Designing a minibinder against a four helix bundle protein

Target sequence: MYQDLKVYQSAMGLCVVVYRITTGFPRIERFGLVSQMRRAAVSVSSNVAEGAERHSLKEQLRFYYIARGSITELKTQLDLSQRLGYICQDSVNVTNETYKLLNGLIRSVNYRIKQQAEPVTSNQ

Starting binder, 66 residues: DKSLIEEMSEVVKQLANETPSPELIKKVEKLIEKVAKSNLSNFKQGKAFLKLLKAVLEVFKEEAKQ

In silico complex, binder last:
């Protein structure tokens, strides 16, 4: 599926960015913010891939919502990191593309669920 | 093949749930080689997976110097 592939590729790119920007964090954060942010980033791509493997649209949607929750968590951690002086303001927005693409995928799956629940005959 | 896909899934799961260990780093190194030599490297998902693993390995090697 093209939409889920685009989201997956964007989420994997986000992981790369997060791993790289967290190398500059103070050593006291290695098992705090660094660990948490890297786990949140990997969780996005993991849940998108898991959702894409499901047969049920409702099951797919469940995983995509979990992925979106991980993006929100990561976004909060990036904002905190900027406020603590660990990253620059420009880095706070690295989640934006993945968030936008994932929301598009969620909308597409929701529309498809609605179509299954309300099938229409050819004369309607 | 099934074995390689299962290994890829396991490593992603470990990266999402564990603080990386020297053992996990070795798994990542070996998995990069396996996927690069496999037919999976010809697909967009496989290419994205390789890009992530290479970046993860680069970061871990840099942190190990410290």
């Amino acid at each position: 599926m093209y939409q889920d592939l685009k989201v997956y590729q964007s989420a994997m790119g986000l992981c790369v960015v997060v791993y790289r920007i967290t190398t500059g964090f103070p050593r006291i954060e290695r098992f705090g913010l660094v660990s948490q942010m890297r786990r949140a980033a990997v969780s996005v791509s993991s849940n998108v891939a898991e959702g894409a493997e499901r047969h049920s649209l409702k099951e797919q949607l469940r995983f995509y919502y979990i992925a979106r929750g991980s993006i929100t968590e990561l976004k909060t951690q990036l904002d905190l990191s900027q406020r603590l002086g660990y990253i620059c303001q420009d880095s706070v927005n690295v989640t934006n593309e993945t968030y936008k693409l994932l929301n598009g995928l969620i909308r597409s799956v929701n529309y498809r669920i609605k179509q299954q629940a309300e099938p229409v005959t050819s004369n309607q | 093949d099934k074995s390689l896909i299962e290994e890829m899934s396991e490593v992603v799961k470990q990266l999402a749930n564990e603080t990386p260990s020297p053992e996990l780093i070795k798994k990542v190194e070996k998995l990069i080689e396996k996927v690069a030599k496999s037919n999976l490297s010809n697909f967009k998902q496989g290419k994205a997976f390789l890009k992530l693993l290479k970046a993860v390995l680069e970061v871990f090697k840099e942190e190990a110097k410290q």

The site on the target was mostly helical. It included a hydrophobic stretch (Leu5, Tyr8, Met12, Cys15, Val16 and Tyr19), a region around Thr23, Arg30 and Arg38, and a surface bearing Val42, Ser46 and Glu50. The starting binder met it with helices 1 and 3. All structures and binding effects described here were computed, and none was measured.

Step 1. The replacements were p.Thr19Pro and p.Gln45Lys. The binder's loop residue Thr19 had rested on target Phe31, and its Gln45 on target Leu5 and Tyr8. The variant outperformed the start in silico and became the running best. Pro19 had no steady contact, while Lys45 kept both neighbours and added a salt bridge to target Asp4. Lysine can offer both a greasy stem and a charged tip, which may have helped.

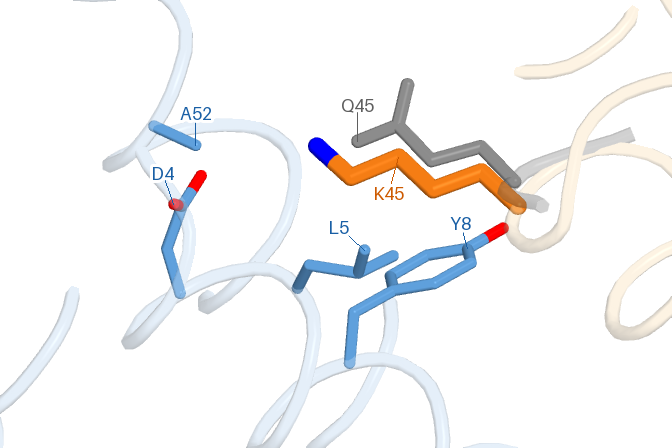
The replacement p.Gln45Lys by target Asp4, Leu5 and Tyr8, with the old side chain gray, the new one orange and target residues blue. Each close-up shows one of several predicted models, with close polar atoms joined by dashes; the text goes by what most predictions agree on, which may be fewer bonds.

Step 2. Next came p.Val12Ser, where valine had touched target Ser46, and p.Val59Asn, where it had leaned against target Tyr19 and Thr23. A large predicted loss followed, and the binder could not be placed reliably. Two polar side chains may have been costly to bury where valines had been.

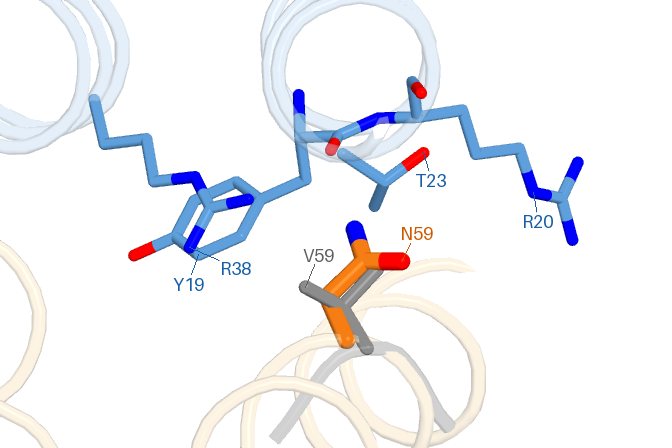
The replacement p.Val59Asn, overlaid on the earlier pose, with target Tyr19, Arg20, Thr23 and Arg38.

Step 3. The same valines, beside target Ser46 and target Tyr19 and Thr23 respectively, underwent p.Val12Thr and p.Val59Ala. This pair was predicted to be beneficial and was kept. Thr12 still met Ser46, while Ala59 only grazed the target. Binder Leu52 traded target Val16 for Tyr19, binder Phe60 left Tyr19, and binder Glu62 reached Thr23. A smaller residue at 59 perhaps let helix 3 settle differently.

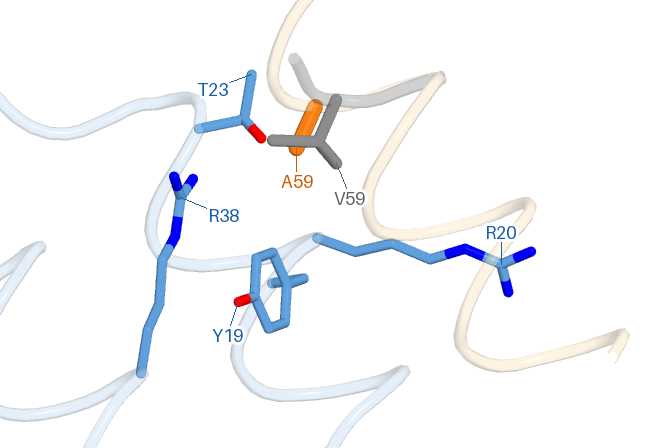
The replacement p.Val59Ala with target Tyr19, Arg20, Thr23 and Arg38.

Step 4. This step combined p.Leu15Val, p.Lys44Tyr and p.Ala48Ile. The old residues had touched target Val42, Leu5 and Gln9, and Met12, respectively. The variant scored far below the running best. Val15 merely brushed target Tyr19, Tyr44 kept the lysine's partners, and Ile48 added target Tyr8, but binder Leu52 lost Tyr19. Extra bulk may have propped helix 3 away from the target.

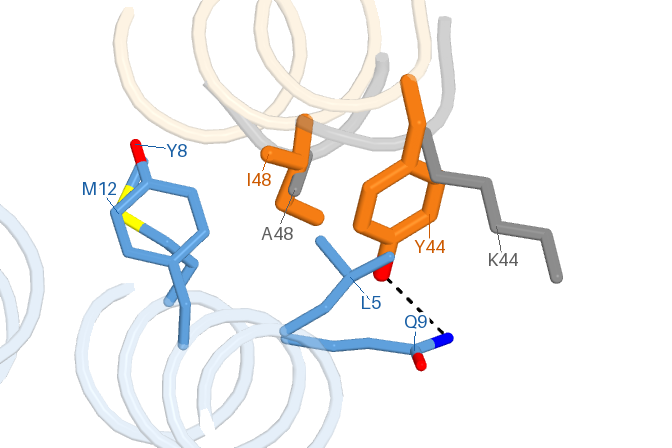
The replacements p.Lys44Tyr and p.Ala48Ile with target Leu5, Tyr8, Gln9 and Met12.

Step 5. In helix 3, p.Lys44Leu changed the residue lying against target Leu5 and Gln9, and p.Ala55Ile the one against target Val16. The result was predicted to bind worse. Leu44 retained only Leu5, while Ile55 spread onto target Tyr19 and Arg20. Despite new contacts elsewhere, binder Glu62 lost target Thr23 and binder Gln66 lost its hydrogen bond to target Arg30, suggesting that the helix end had shifted.

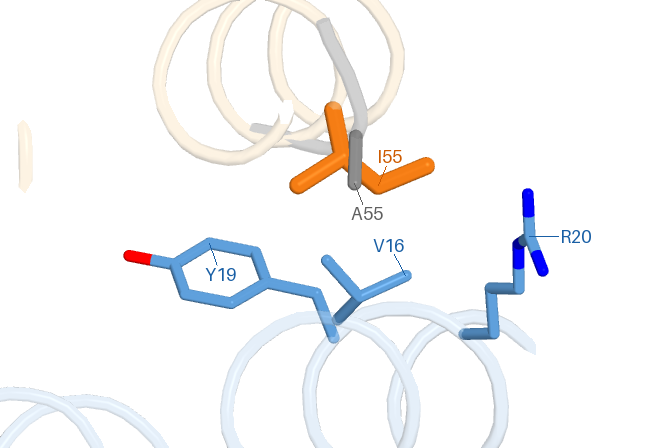
The replacement p.Ala55Ile with target Val16, Tyr19 and Arg20.

Step 6. Here p.Glu18Gln altered a loop residue with no lasting contact, and p.Leu52Trp a leucine nestled among target Met12, Cys15 and Tyr19. The design underperformed badly in silico, with no dependable binding arrangement. Tryptophan was probably too large for that space, although it was not tested alone.

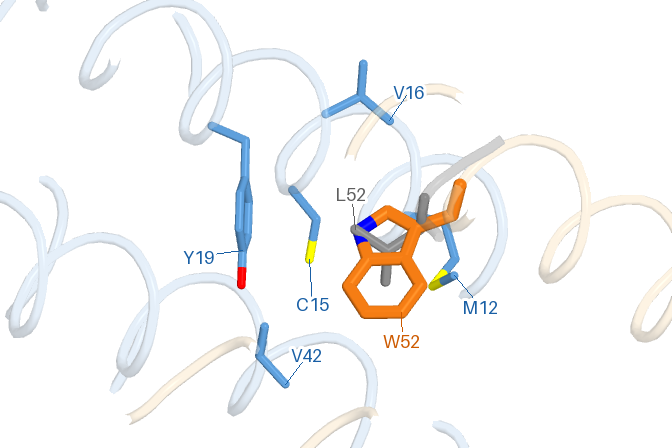
The replacement p.Leu52Trp with target Met12, Cys15, Val16, Tyr19 and Val42.

Step 7. The replacement p.Ala55Ile, at the contact with target Val16, was paired with p.Glu63Gln. Glu63 had formed a salt bridge with target Arg38 and lain against target Arg30, with a backbone hydrogen bond to it. The pair was predicted to be strongly deleterious, and the complex became uncertain. Glutamine lacks the charge that suits these arginines, which may have compounded crowding at 55.

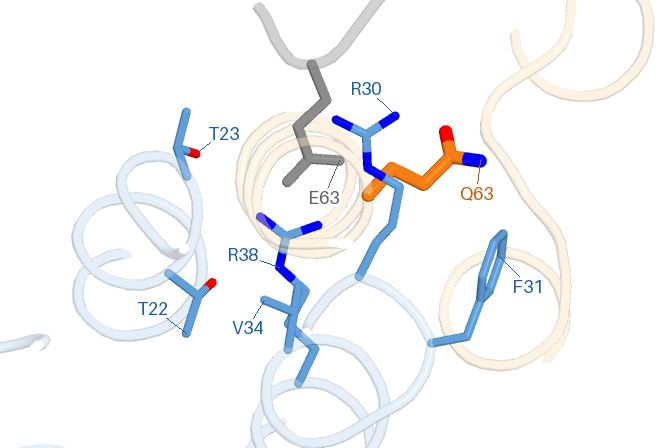
The replacement p.Glu63Gln, overlaid on the earlier pose, with target residues including Arg30 and Arg38.

Step 8. With p.Lys44Ser and p.Ala55Met, the residue beside target Leu5 and Gln9 shrank and the one beside target Val16 grew. The variant scored far below the running best and had no trustworthy placement. Serine has little reach, and methionine, like isoleucine, may have needed more room than position 55 offered.

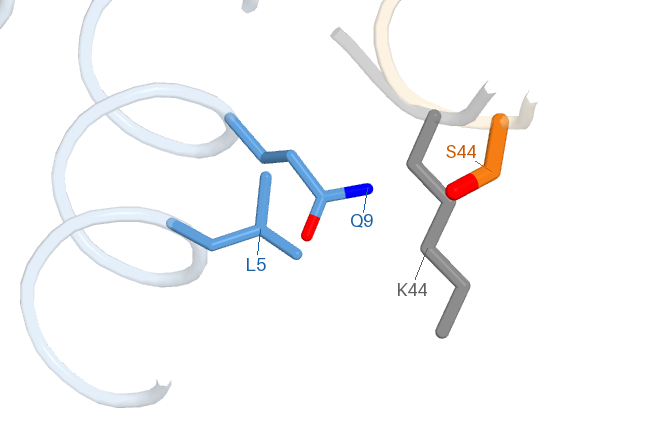
The replacement p.Lys44Ser, overlaid on the earlier pose, with target Leu5 and Gln9.

Step 9. This step joined p.Leu15Val, at the contact with target Val42, to p.Ser41Ala and p.Leu53Met, at positions without steady target contacts. A predicted gain made it the running best. Val15 just brushed target Tyr19, and the other two stayed clear. Binder Leu52 regained target Val16, while binder Lys44 and Phe49 loosened from target Leu5 and Met12. These contacts do not explain the gain, but the tolerance of Val15 points to positions 44 and 48 as the likelier trouble in step 4.

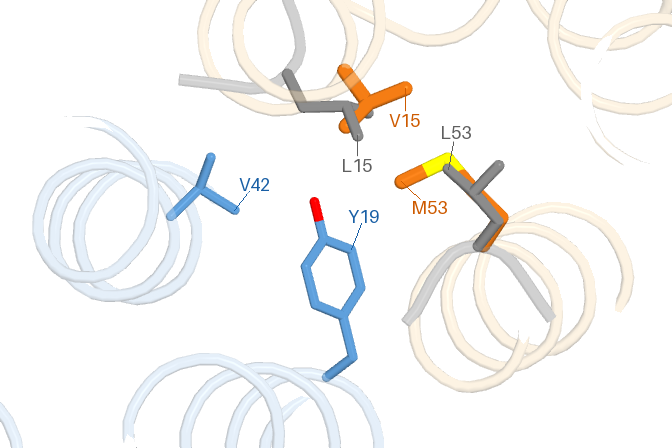
The replacements p.Leu15Val and p.Leu53Met with target Tyr19 and Val42.

Step 10. Two binder lysines changed through p.Lys13Glu and p.Lys45Leu. Lys13 had skimmed target Val42, Ser46 and Glu50, and Lys45 had rested on target Leu5 and Tyr8. The variant was predicted to bind much worse. Glu13 hydrogen-bonded to Ser46, and Leu45 kept only Tyr8. Both changes removed positive charge near acidic target residues, a plausible cost.

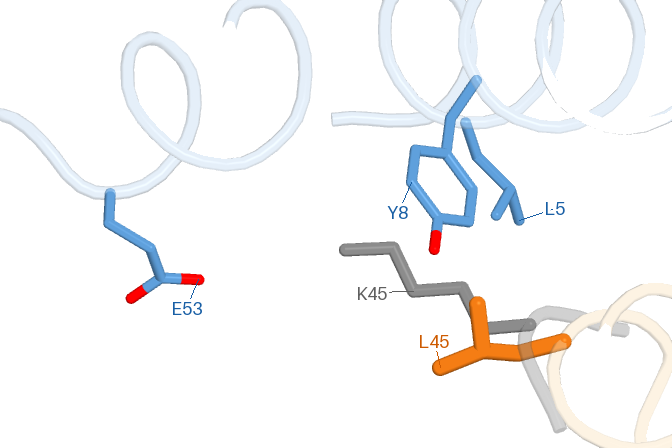
The replacement p.Lys45Leu with target Leu5, Tyr8 and Glu53.

Step 11. The replacement p.Lys13Glu, near target Val42, Ser46 and Glu50, came with p.Ala59Val, where alanine had grazed target Tyr19, Thr23 and Arg38. The design underperformed the running best in silico. Glu13 found no steady partner. Val59 pressed against Tyr19, while binder Leu52 lost that residue, Glu62 lost Thr23, and Glu63 lost its backbone bond to target Arg30. This partly reversed step 3, as though valine displaced the helix.

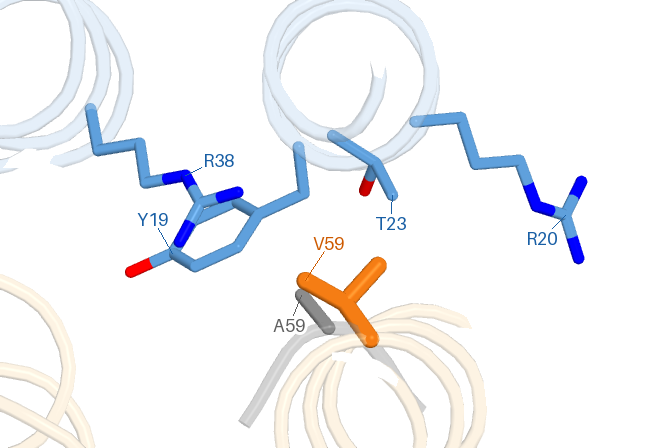
The replacement p.Ala59Val with target Tyr19, Arg20, Thr23 and Arg38.

Step 12. Here p.Val15Leu enlarged a residue in light contact with target Tyr19, and p.Lys45Leu changed the one against target Leu5 and Tyr8. The predicted loss was large. Leu15 made only glancing contacts, and Leu45 again kept just Tyr8. Since earlier running bests had carried Leu15, suspicion fell mainly on losing the lysine.

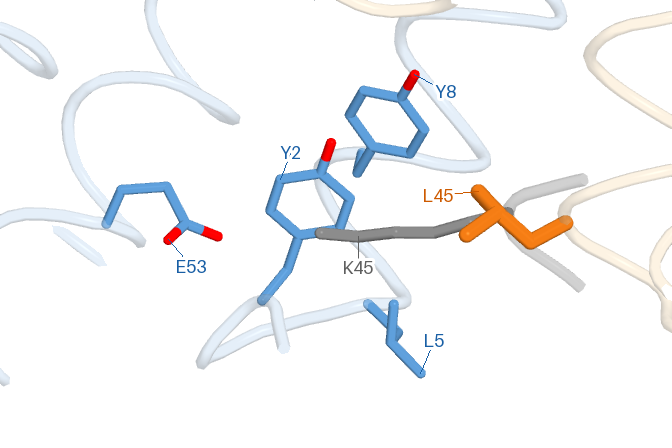
The replacement p.Lys45Leu with target Tyr2, Leu5, Tyr8 and Glu53.

Step 13. The replacements were p.Thr12Val, where threonine by now only skimmed target Val42, and p.Phe43Thr, at a loop position without steady contact. The variant scored above the running best and replaced it. Val12 sat firmly against Val42, Thr43 stayed off the target, and binder Ala55 lost target Val16. Swapping a hydroxyl for a methyl probably suited the nonpolar Val42, though the loop change may also have contributed.

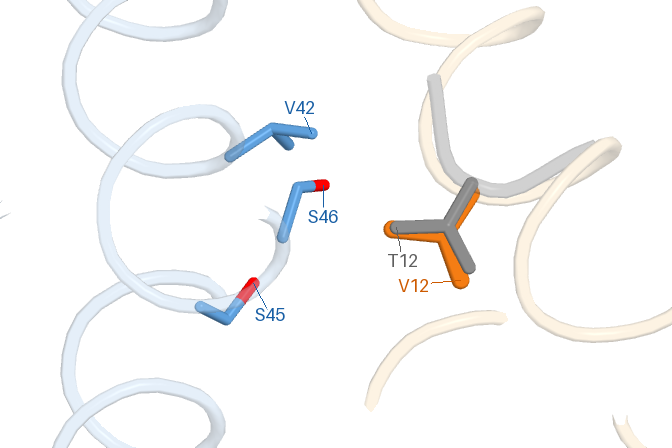
The replacement p.Thr12Val with target Val42, Ser45 and Ser46.

Step 14. Two acids entered helix 3 through p.Lys44Glu and p.Phe49Asp. Lys44 had lain against target Gln9, and Phe49 had lightly touched target Met12. The combination was predicted to be highly deleterious, leaving no reliable model of the complex. Aspartate is a poor neighbour for methionine, and losing the aromatic ring may also have weakened the binder's fold.

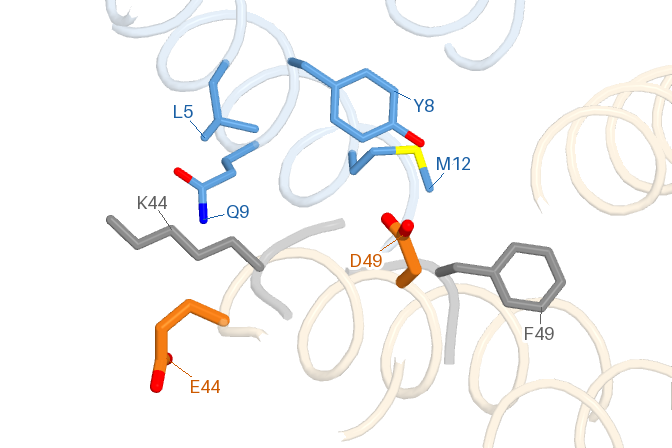
The replacements p.Lys44Glu and p.Phe49Asp, overlaid on the earlier pose, with target Leu5, Tyr8, Gln9 and Met12.

Step 15. This step made p.Ile5Lys and p.Phe60Tyr, at two positions then lacking steady target contacts. The design was predicted to bind better and was carried forward. Lys5 stayed clear of the target, Tyr60 brushed target Arg38, and binder Ala55 recovered target Val16. A hydroxyl may suit the arginine's surroundings, but so light a contact is a thin explanation.

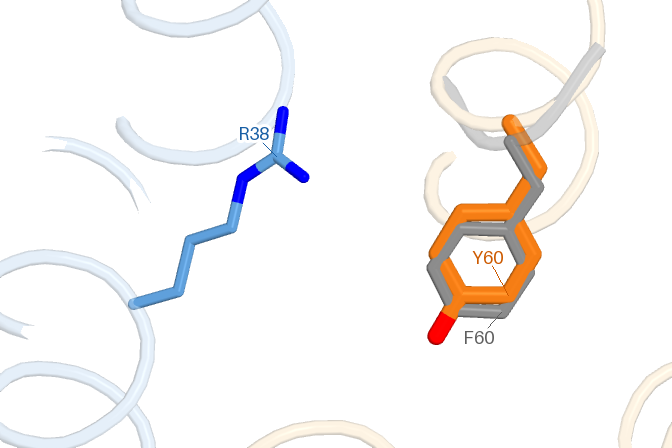
The replacement p.Phe60Tyr with target Arg38.

Step 16. The pair p.Lys13Glu and p.Ala59Val was applied to this newer background. Lys13 now formed a salt bridge with target Glu50, and Ala59 still grazed target Tyr19, Thr23 and Arg38. The variant scored far below the running best. Glu13 hydrogen-bonded to target Ser46, Val59 met Tyr19, and binder Glu58 paired with target Arg20. However, binder Val12, Leu52 and Glu62 lost Val42, Tyr19 and Thr23, respectively. Breaking the salt bridge may explain why this cost more than in step 11.

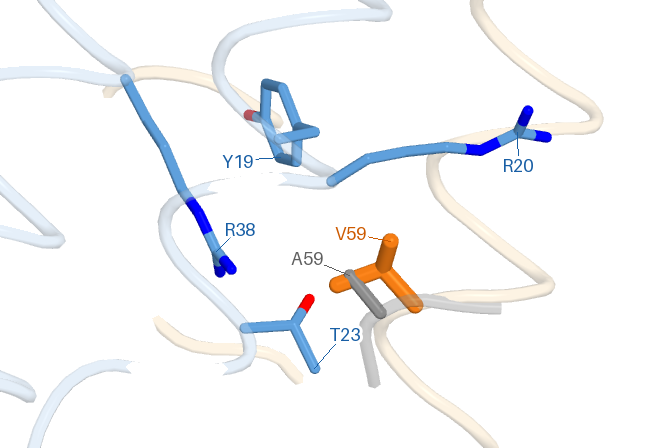
The replacement p.Ala59Val with target Tyr19, Arg20, Thr23 and Arg38.

The overall best design came from step 15. It was predicted to bind far better than the start, with a confidently modelled interface. It retained p.Ile5Lys, p.Leu15Val, p.Thr19Pro, p.Ser41Ala, p.Phe43Thr, p.Gln45Lys, p.Leu53Met, p.Val59Ala and p.Phe60Tyr, while position 12 had returned to valine.

Final binder: DKSLKEEMSEVVKQVANEPPSPELIKKVEKLIEKVAKSNLANTKKGKAFLKLMKAVLEAYKEEAKQ

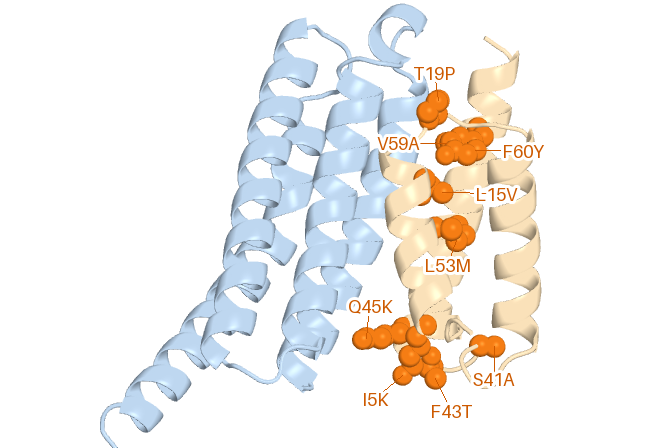
The final complex, with the target pale blue, the binder pale orange and side chains that differ from the start as orange spheres.

Because replacements always came in groups, advice on single positions remains an inference. The predictions favor a closely fitted helix 3, with binder Leu52 among target Met12, Cys15, Val16 and Tyr19, flanked by Val56 and by small alanines at 48, 55 and 59. Lysines at binder positions 44 and 45 suit the edge formed by target Leu5, Tyr8 and Gln9. At the other end, the predictions favor acidic Glu63 between target Arg30 and Arg38, supported by binder Glu62 against Thr23 and binder Gln66 hydrogen-bonding nearby. On helix 1, they favor nonpolar Val12 and Ala16 against target Val42, positive Lys13 opposite target Glu50, and Asn17 bonded to target Arg39.

The predictions argue against added bulk at binder positions 48, 52, 55 and 59, an acid at 13 or 49, and removing the charges at 44, 45 or 63. Larger side chains often gained a local contact while others disappeared, so the favored design was one that kept the whole helix seated.